Biochemist: A phenylalanine on one strand of our target, a BrnT family toxin from Hyphomicrobiales, lies against both a leucine and a tyrosine of the starting nanobody.

The target is: MGQNATCSWHDEKREIVFRSRGIDFADLEAFFCDSQAIVRLDDRRDYGEQRFNMLAREFGVVLNITFTPRAGRYHLISARIANRKEREIYAEAKR

The nanobody is: QVQLVESGGGLVQAGGSLRLSCAASGRSVSEYVMAWFRQAPGKEREFVAAVLSEDYTEYADSVKGRFTISRDNAKNTVFLQMNSLKPEDTAVYYCAAIDKGGYVNLPRGYDYWGQGTQVTVSS

A model of the two together, with the target as the first chain:
Amino acid sequence: MGQNATCSWHDEKREIVFRSRGIDFADLEAFFCDSQAIVRLDDRRDYGEQRFNMLAREFGVVLNITFTPRAGRYHLISARIANRKEREIYAEAKR
Amino acid sequence: QVQLVESGGGLVQAGGSLRLSCAASGRSVSEYVMAWFRQAPGKEREFVAAVLSEDYTEYADSVKGRFTISRDNAKNTVFLQMNSLKPEDTAVYYCAAIDKGGYVNLPRGYDYWGQGTQVTVSS
């Protein structure tokens, strides 16, 4: 179990996502500071806990970040580059 | 379907406080993401705050540290405590609810809206 001031994660998942997508969970704190971030409840199935999807921009990229709030931190479940539809939704919100 | 009625608006001097209430009927507020939006004259309706779950809330940056959203399931009511009010907080405040997955910061994602309550902050 890894963490920084803002986020926590499972170290195995951090490694998998980094290897497959080039996204390091340890670098995602700044995305939670995006004042234009948009969030939704991830209700695709019952996970035994509530999960949320956030579209946020930092470092010139929009990510889709899946997280659950846990003990004062955002526990990171997954992260990927936003697809075109998600980038369009994010751009609409900024307008 | 859920019906939402806001109350608690009024005139207040800068630096003052107000507490808005959103009374729901027809369905429990616990079934929804509940949110507050506001609309100043000549501006688009903008996100203020949402309670997404018992443990998670979102706030617009402009209100963080001053406003607190809360939900009372027993009273079927959502509240917005507004402290340290500024003239730029002057707006009609709307309560809103989503019963399906939509982005909580966007008005178009919300299925149910109240009629609004006016908040006016004088300098």

Structural biologist: Every structure and effect here is computed, by comparing predicted interfaces, and none is measured. Numbering runs sequentially along each chain, without an antibody scheme. Each mutant is built on the best design so far, the template.

Biochemist: In CDR3, Gly101 hydrogen-bonds through its backbone to target Asp43. What happens to binding with G101N?

Structural biologist: It is predicted to get much weaker, with no reliable placement of the nanobody. The loop may need glycine's small size or flexibility.

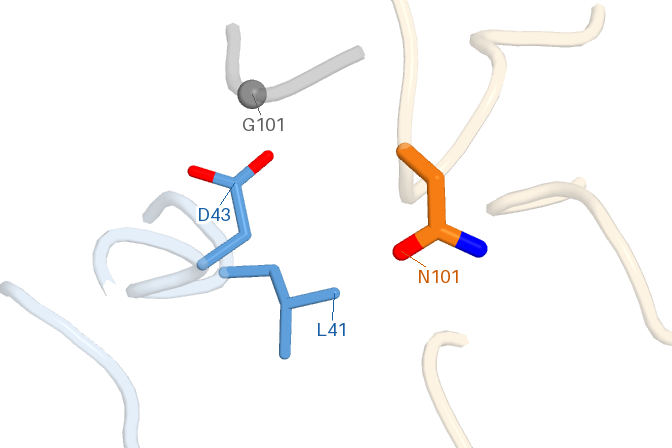
G101N near target Leu41 and Asp43, with the old side chain gray, the new one orange and target residues blue. The close-ups each come from a single predicted structure, whose polar contacts are dashed; the text counts only contacts that most of the models share.

Biochemist: Pro107, also in CDR3, has no steady partner. Is P107L a good idea or a bad one?

Structural biologist: A good one: predicted affinity rises sharply, and this becomes the template. Leu107 rests on target Ser35 and the nanobody shifts. Its Glu58 gains a hydrogen bond to target Tyr74, while its Asn105 trades the backbone of target Val39 for that of Ser35. Removing proline may let the loop settle differently.

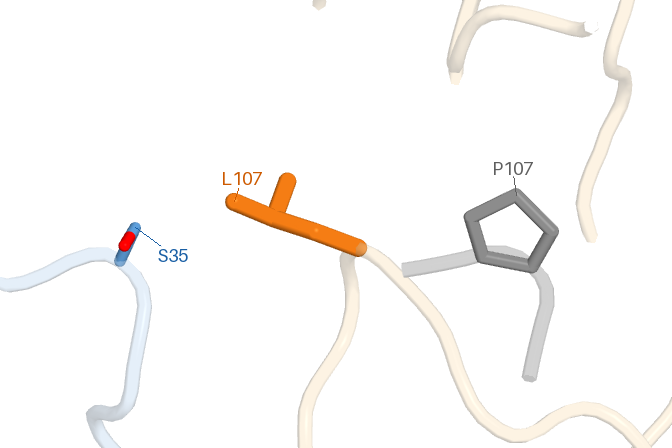
P107L beside target Ser35.

Biochemist: CDR3's Tyr103 lies against target Ile38, Val39, Arg40, Asn53, Leu55 and Ile89, and hydrogen-bonds to Arg40. Does Y103N make the binder stickier?

Structural biologist: No, far less sticky in the prediction, with no convincing complex. Asparagine is probably too small and polar for this largely hydrophobic patch.

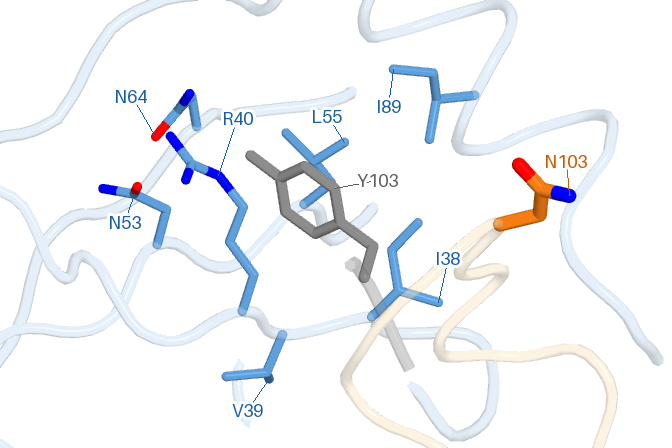
Y103N among target Ile38, Arg40, Leu55 and Ile89.

Biochemist: Binder Asn105 hydrogen-bonds to the target backbone at Ser35 and Ala37. Is N105S likely to be stickier?

Structural biologist: No, it is expected to be much less sticky, and its position becomes uncertain. Serine may be too short to bridge those backbone groups.

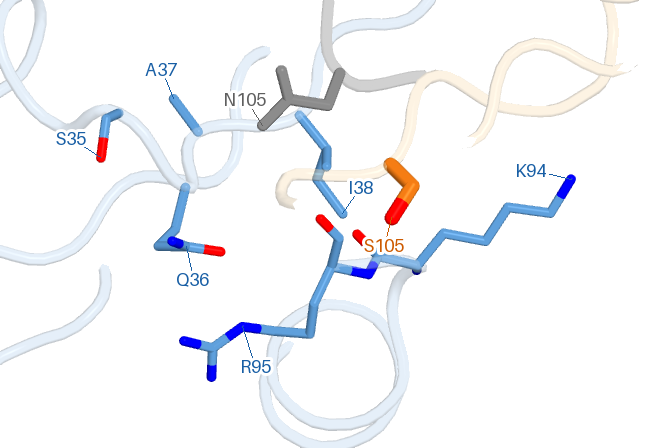
N105S near target Ser35 and Ala37.

Biochemist: Ser53 in CDR2 hydrogen-bonds to target Gln50. Arg108 in CDR3 bonds to target Gln36 and the Ser35 backbone, and touches Arg95. What would you expect from S53H/R108K?

Structural biologist: Expect much weaker binding. Neither new residue holds a steady contact, the nanobody shifts, and its Asp111 loses a salt bridge to target Lys94. Either replacement could be responsible.

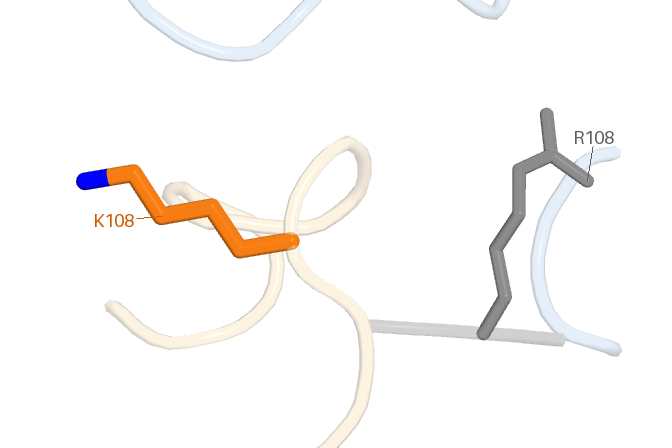
R108K, with no target residue near enough to draw.

Biochemist: CDR2's Tyr56 touches target Val39, Phe52, Phe67 and Pro69, and CDR3's Asp111 makes that salt bridge. Does Y56R/D111L leave binding intact?

Structural biologist: No, modelled binding is badly impaired, and no clear arrangement emerges. An aromatic contact and a charge pair go together, so I cannot apportion the loss.

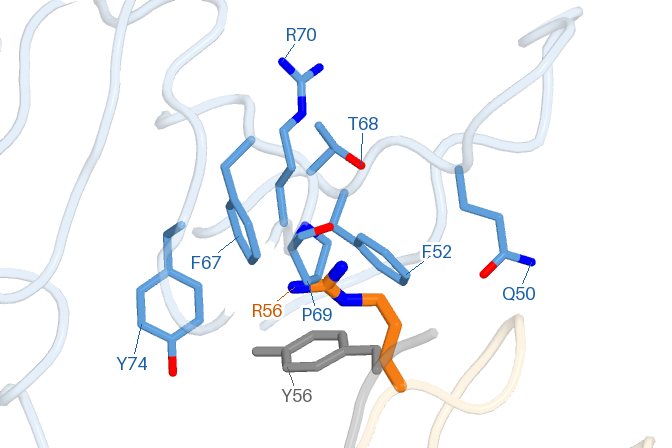
Y56R near target Phe52, Phe67 and Pro69.

Biochemist: What happens with S53F alone, replacing the serine that bonds to target Gln50?

Structural biologist: Predicted binding gets far weaker, with no dependable docking. Phenylalanine cannot make that hydrogen bond and may crowd the site.

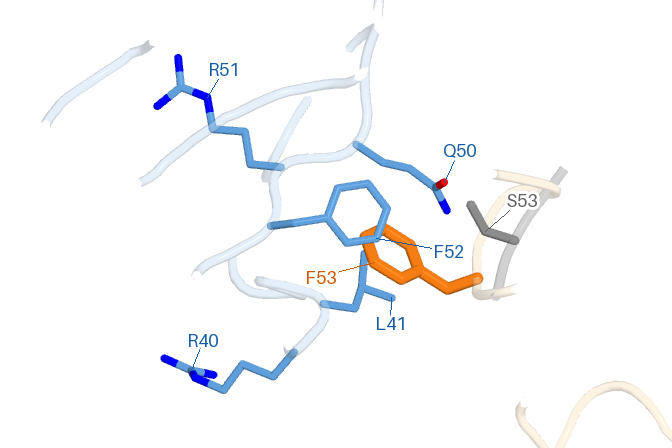
S53F near target Gln50 and Phe52.

Biochemist: Back to binder Tyr103, on the patch around target Ile38 and Leu55. Y103W: good idea or bad?

Structural biologist: Good: computed affinity rises, and the template takes it on. Trp103 keeps tyrosine's neighbours and adds target Met54, though the Arg40 hydrogen bond goes. Binder Arg108 gains bonds to the target backbone at Ala93 and Lys94, while Asp111 loses its salt bridge. The larger ring probably covers the patch better.

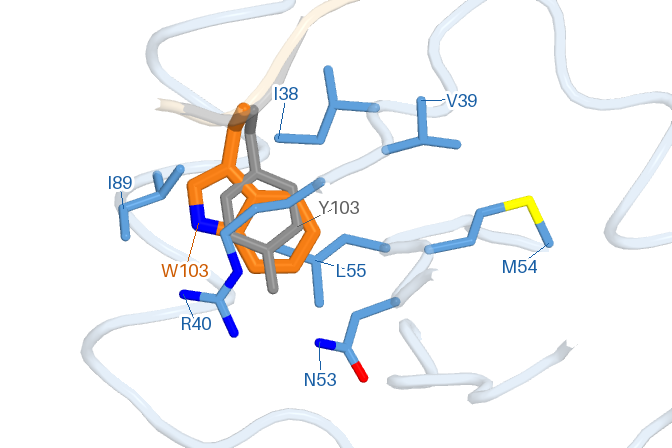
Y103W among target Ile38, Met54, Leu55 and Ile89.

Biochemist: Binder Val104 pairs with target Val39, backbone to backbone. Does V104M make it stickier?

Structural biologist: No, it is predicted to be far less sticky, without a settled binding mode. A backbone bond doesn't explain that, though a longer side chain might disturb the pairing.

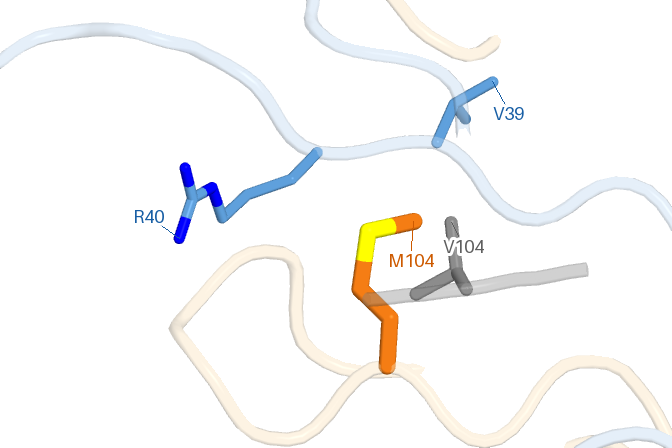
V104M beside target Val39 and Arg40.

Biochemist: Binder Trp103 now covers the patch that includes target Met54 and Ile89. Is W103H likely to be stickier?

Structural biologist: No, far less sticky by prediction, and no trustworthy complex forms. Histidine's smaller, more polar ring suggests that aromaticity alone is insufficient.

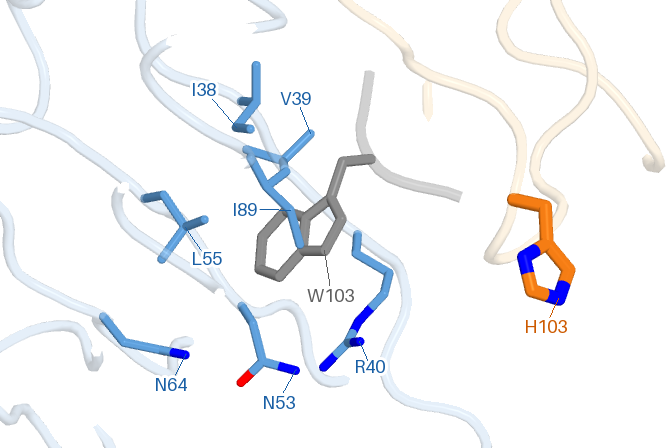
W103H among target Ile38, Leu55 and Ile89.

Biochemist: Binder Ser53 still bonds to target Gln50, and binder Arg108 to target Gln36 and the Ala93 and Lys94 backbone. What would you expect from S53T/R108S?

Structural biologist: Expect stronger binding, and both replacements enter the template. Thr53 keeps the hydrogen bond and nestles against target Gln50 and Phe52, plausibly through its extra methyl group. Binder Ser108 and Asn105 touch target Arg95, and the Asp111 salt bridge returns. Neither replacement can take sole credit.

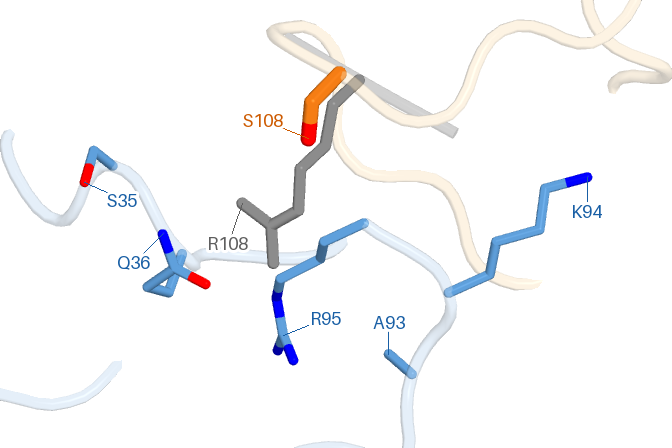
R108S near target Gln36, Lys94 and Arg95.

Biochemist: Binder Tyr56 sits on target Phe52, Phe67 and Pro69, and binder Leu107 on target Ser35. Does Y56Q/L107V leave binding intact?

Structural biologist: No, predicted binding suffers severely, leaving the placement unresolved. Losing the ring is a plausible cause, but valine could contribute.

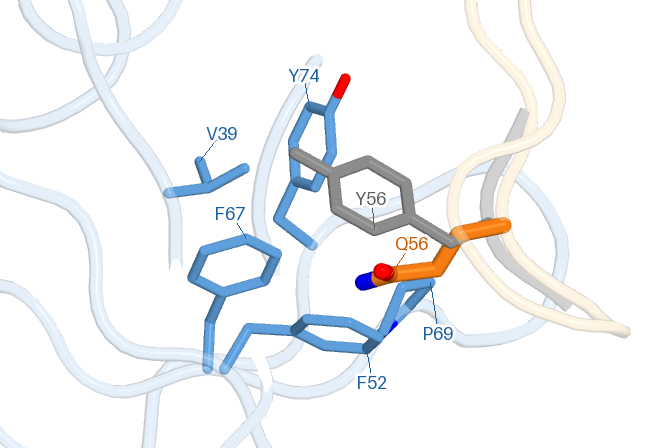
Y56Q near target Phe52, Phe67 and Pro69.

Biochemist: What happens if only that ring on target Phe52 and Phe67 is replaced, with Y56D?

Structural biologist: Modelled binding gets much weaker, with no credible fit. A short, charged side chain probably suits this nonpolar surface poorly.

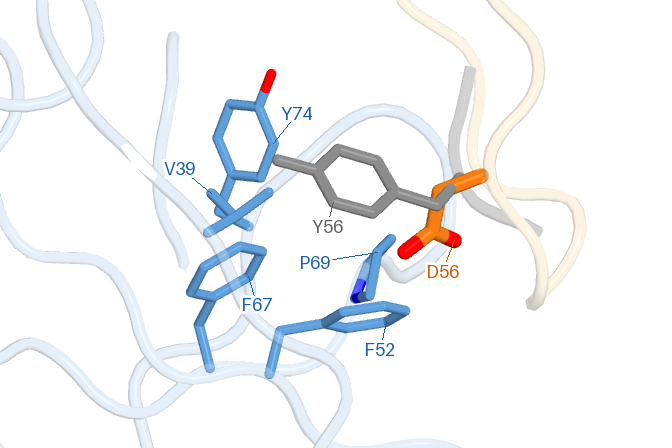
Y56D facing target Phe52, Phe67 and Pro69.

Biochemist: Binder Leu107 touches target Ser35. Is L107Y a good idea or a bad one?

Structural biologist: Neither, really. Predicted binding holds steady, and the template keeps leucine. Tyr107 touches the same serine, so its extra bulk apparently adds little.

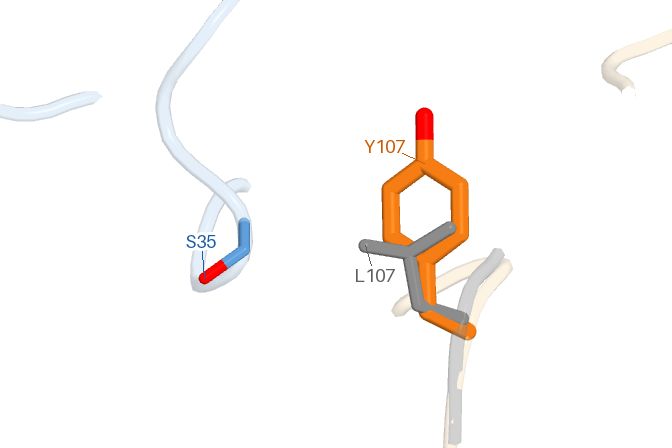
L107Y beside target Ser35.

Biochemist: Does Y56R by itself, at the contact with target Phe52, Phe67 and Pro69, make the binder stickier?

Structural biologist: No, it is computed to be far less sticky and cannot be placed reliably, even with binder Asp111 retained. Positive charge seems no better a substitute for the ring than negative charge.

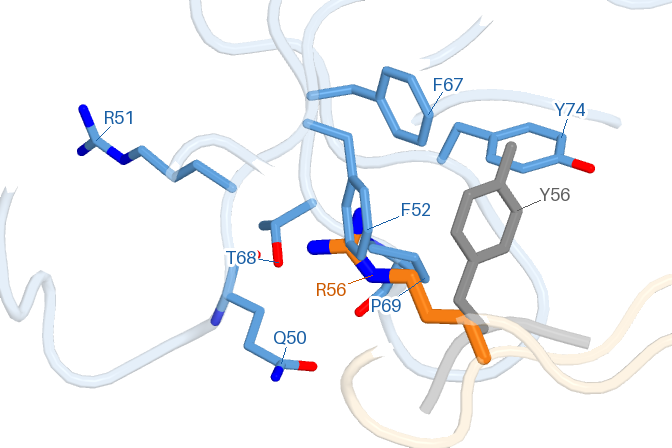
Y56R near target Phe52, Phe67 and Tyr74.

Biochemist: CDR2's Leu52 and Tyr56 both lean on target Phe52. Is L52I/Y56R likely to be stickier?

Structural biologist: No, expect it to be much less sticky, with no well-defined complex. Y56R does that alone, so we learn little about isoleucine.

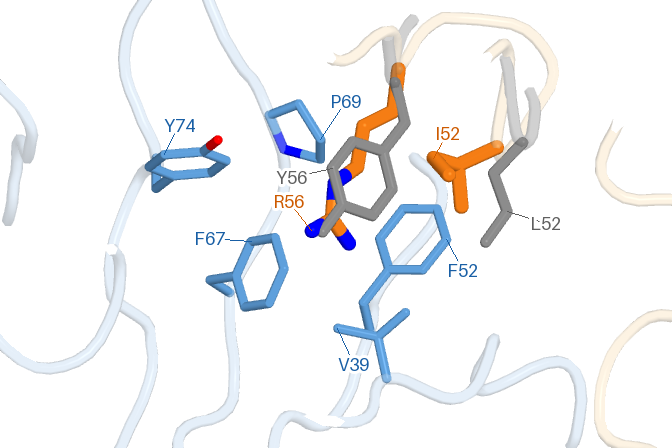
L52I/Y56R near target Val39, Phe52 and Phe67.

Biochemist: What would you expect from V104A, at the backbone pairing with target Val39?

Structural biologist: Expect weaker binding. Ala104 keeps the pairing, but binder Asn105 loses target Ala37 and Arg95, and binder Leu106 loses target Val39. Valine may help hold its neighbours in position.

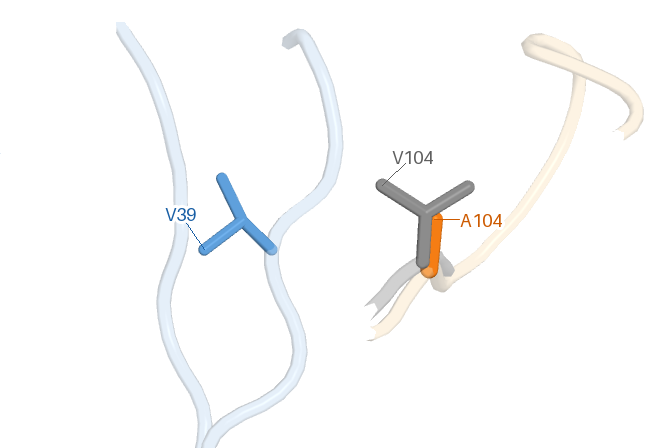
V104A beside target Val39.

Biochemist: Does L107I, replacing the leucine on target Ser35, leave binding intact?

Structural biologist: Yes, predicted binding is essentially untouched, and the template stays. Ile107 also meets Ser35, suggesting that this contact tolerates different shapes.

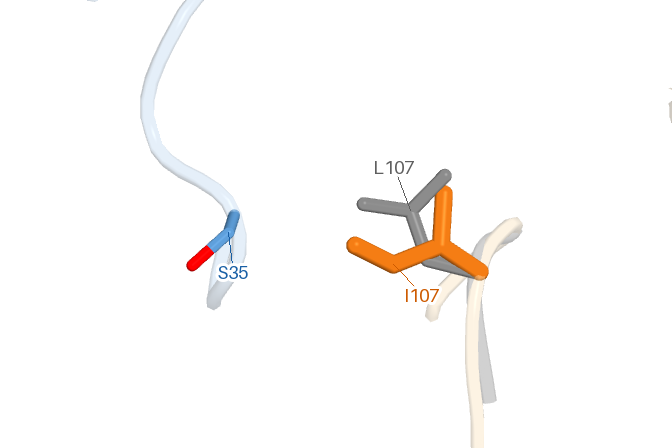
L107I beside target Ser35.

Biochemist: Which design comes out best?

Structural biologist: The one carrying S53T/Y103W/P107L/R108S. It is predicted to bind far better than the starting nanobody, with a confidently modelled interface.

Its sequence is: QVQLVESGGGLVQAGGSLRLSCAASGRSVSEYVMAWFRQAPGKEREFVAAVLTEDYTEYADSVKGRFTISRDNAKNTVFLQMNSLKPEDTAVYYCAAIDKGGWVNLLSGYDYWGQGTQVTVSS

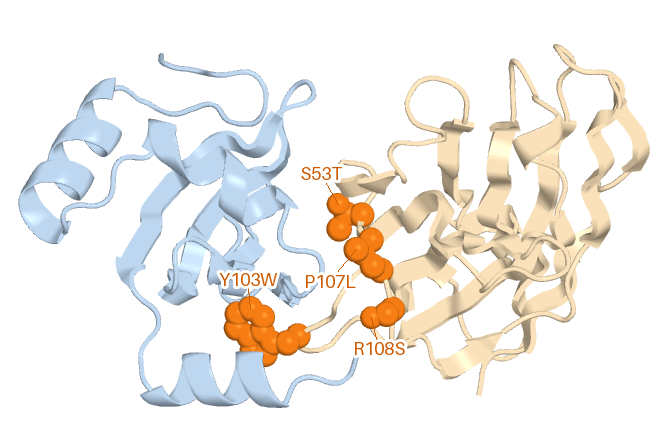
The final complex, with the target pale blue, the binder pale orange and the side chains changed by S53T/Y103W/P107L/R108S as orange spheres.

Biochemist: So what does this target want from a binder?

Structural biologist: The predictions favor two aromatic anchors: Trp103 on the patch around target Ile38, Met54, Leu55 and Ile89, and Tyr56 on target Phe52, Phe67 and Pro69. In CDR3, they favor keeping Gly101, Val104 paired with target Val39, and Asn105 bonded to the target backbone. Binder position 107 does better with leucine than proline, and isoleucine or tyrosine serves about equally well.

At binder position 53 they favor a small hydroxyl side chain that reaches target Gln50, with threonine doing best in company with Ser108. Binder Glu58 and Asp111 add polar contacts to target Tyr74 and Lys94, though their separate worth is unknown. The predictions argue against charge at binder position 56, smaller polar residues at 103, bulky rings at 53, and either lengthening or trimming Val104.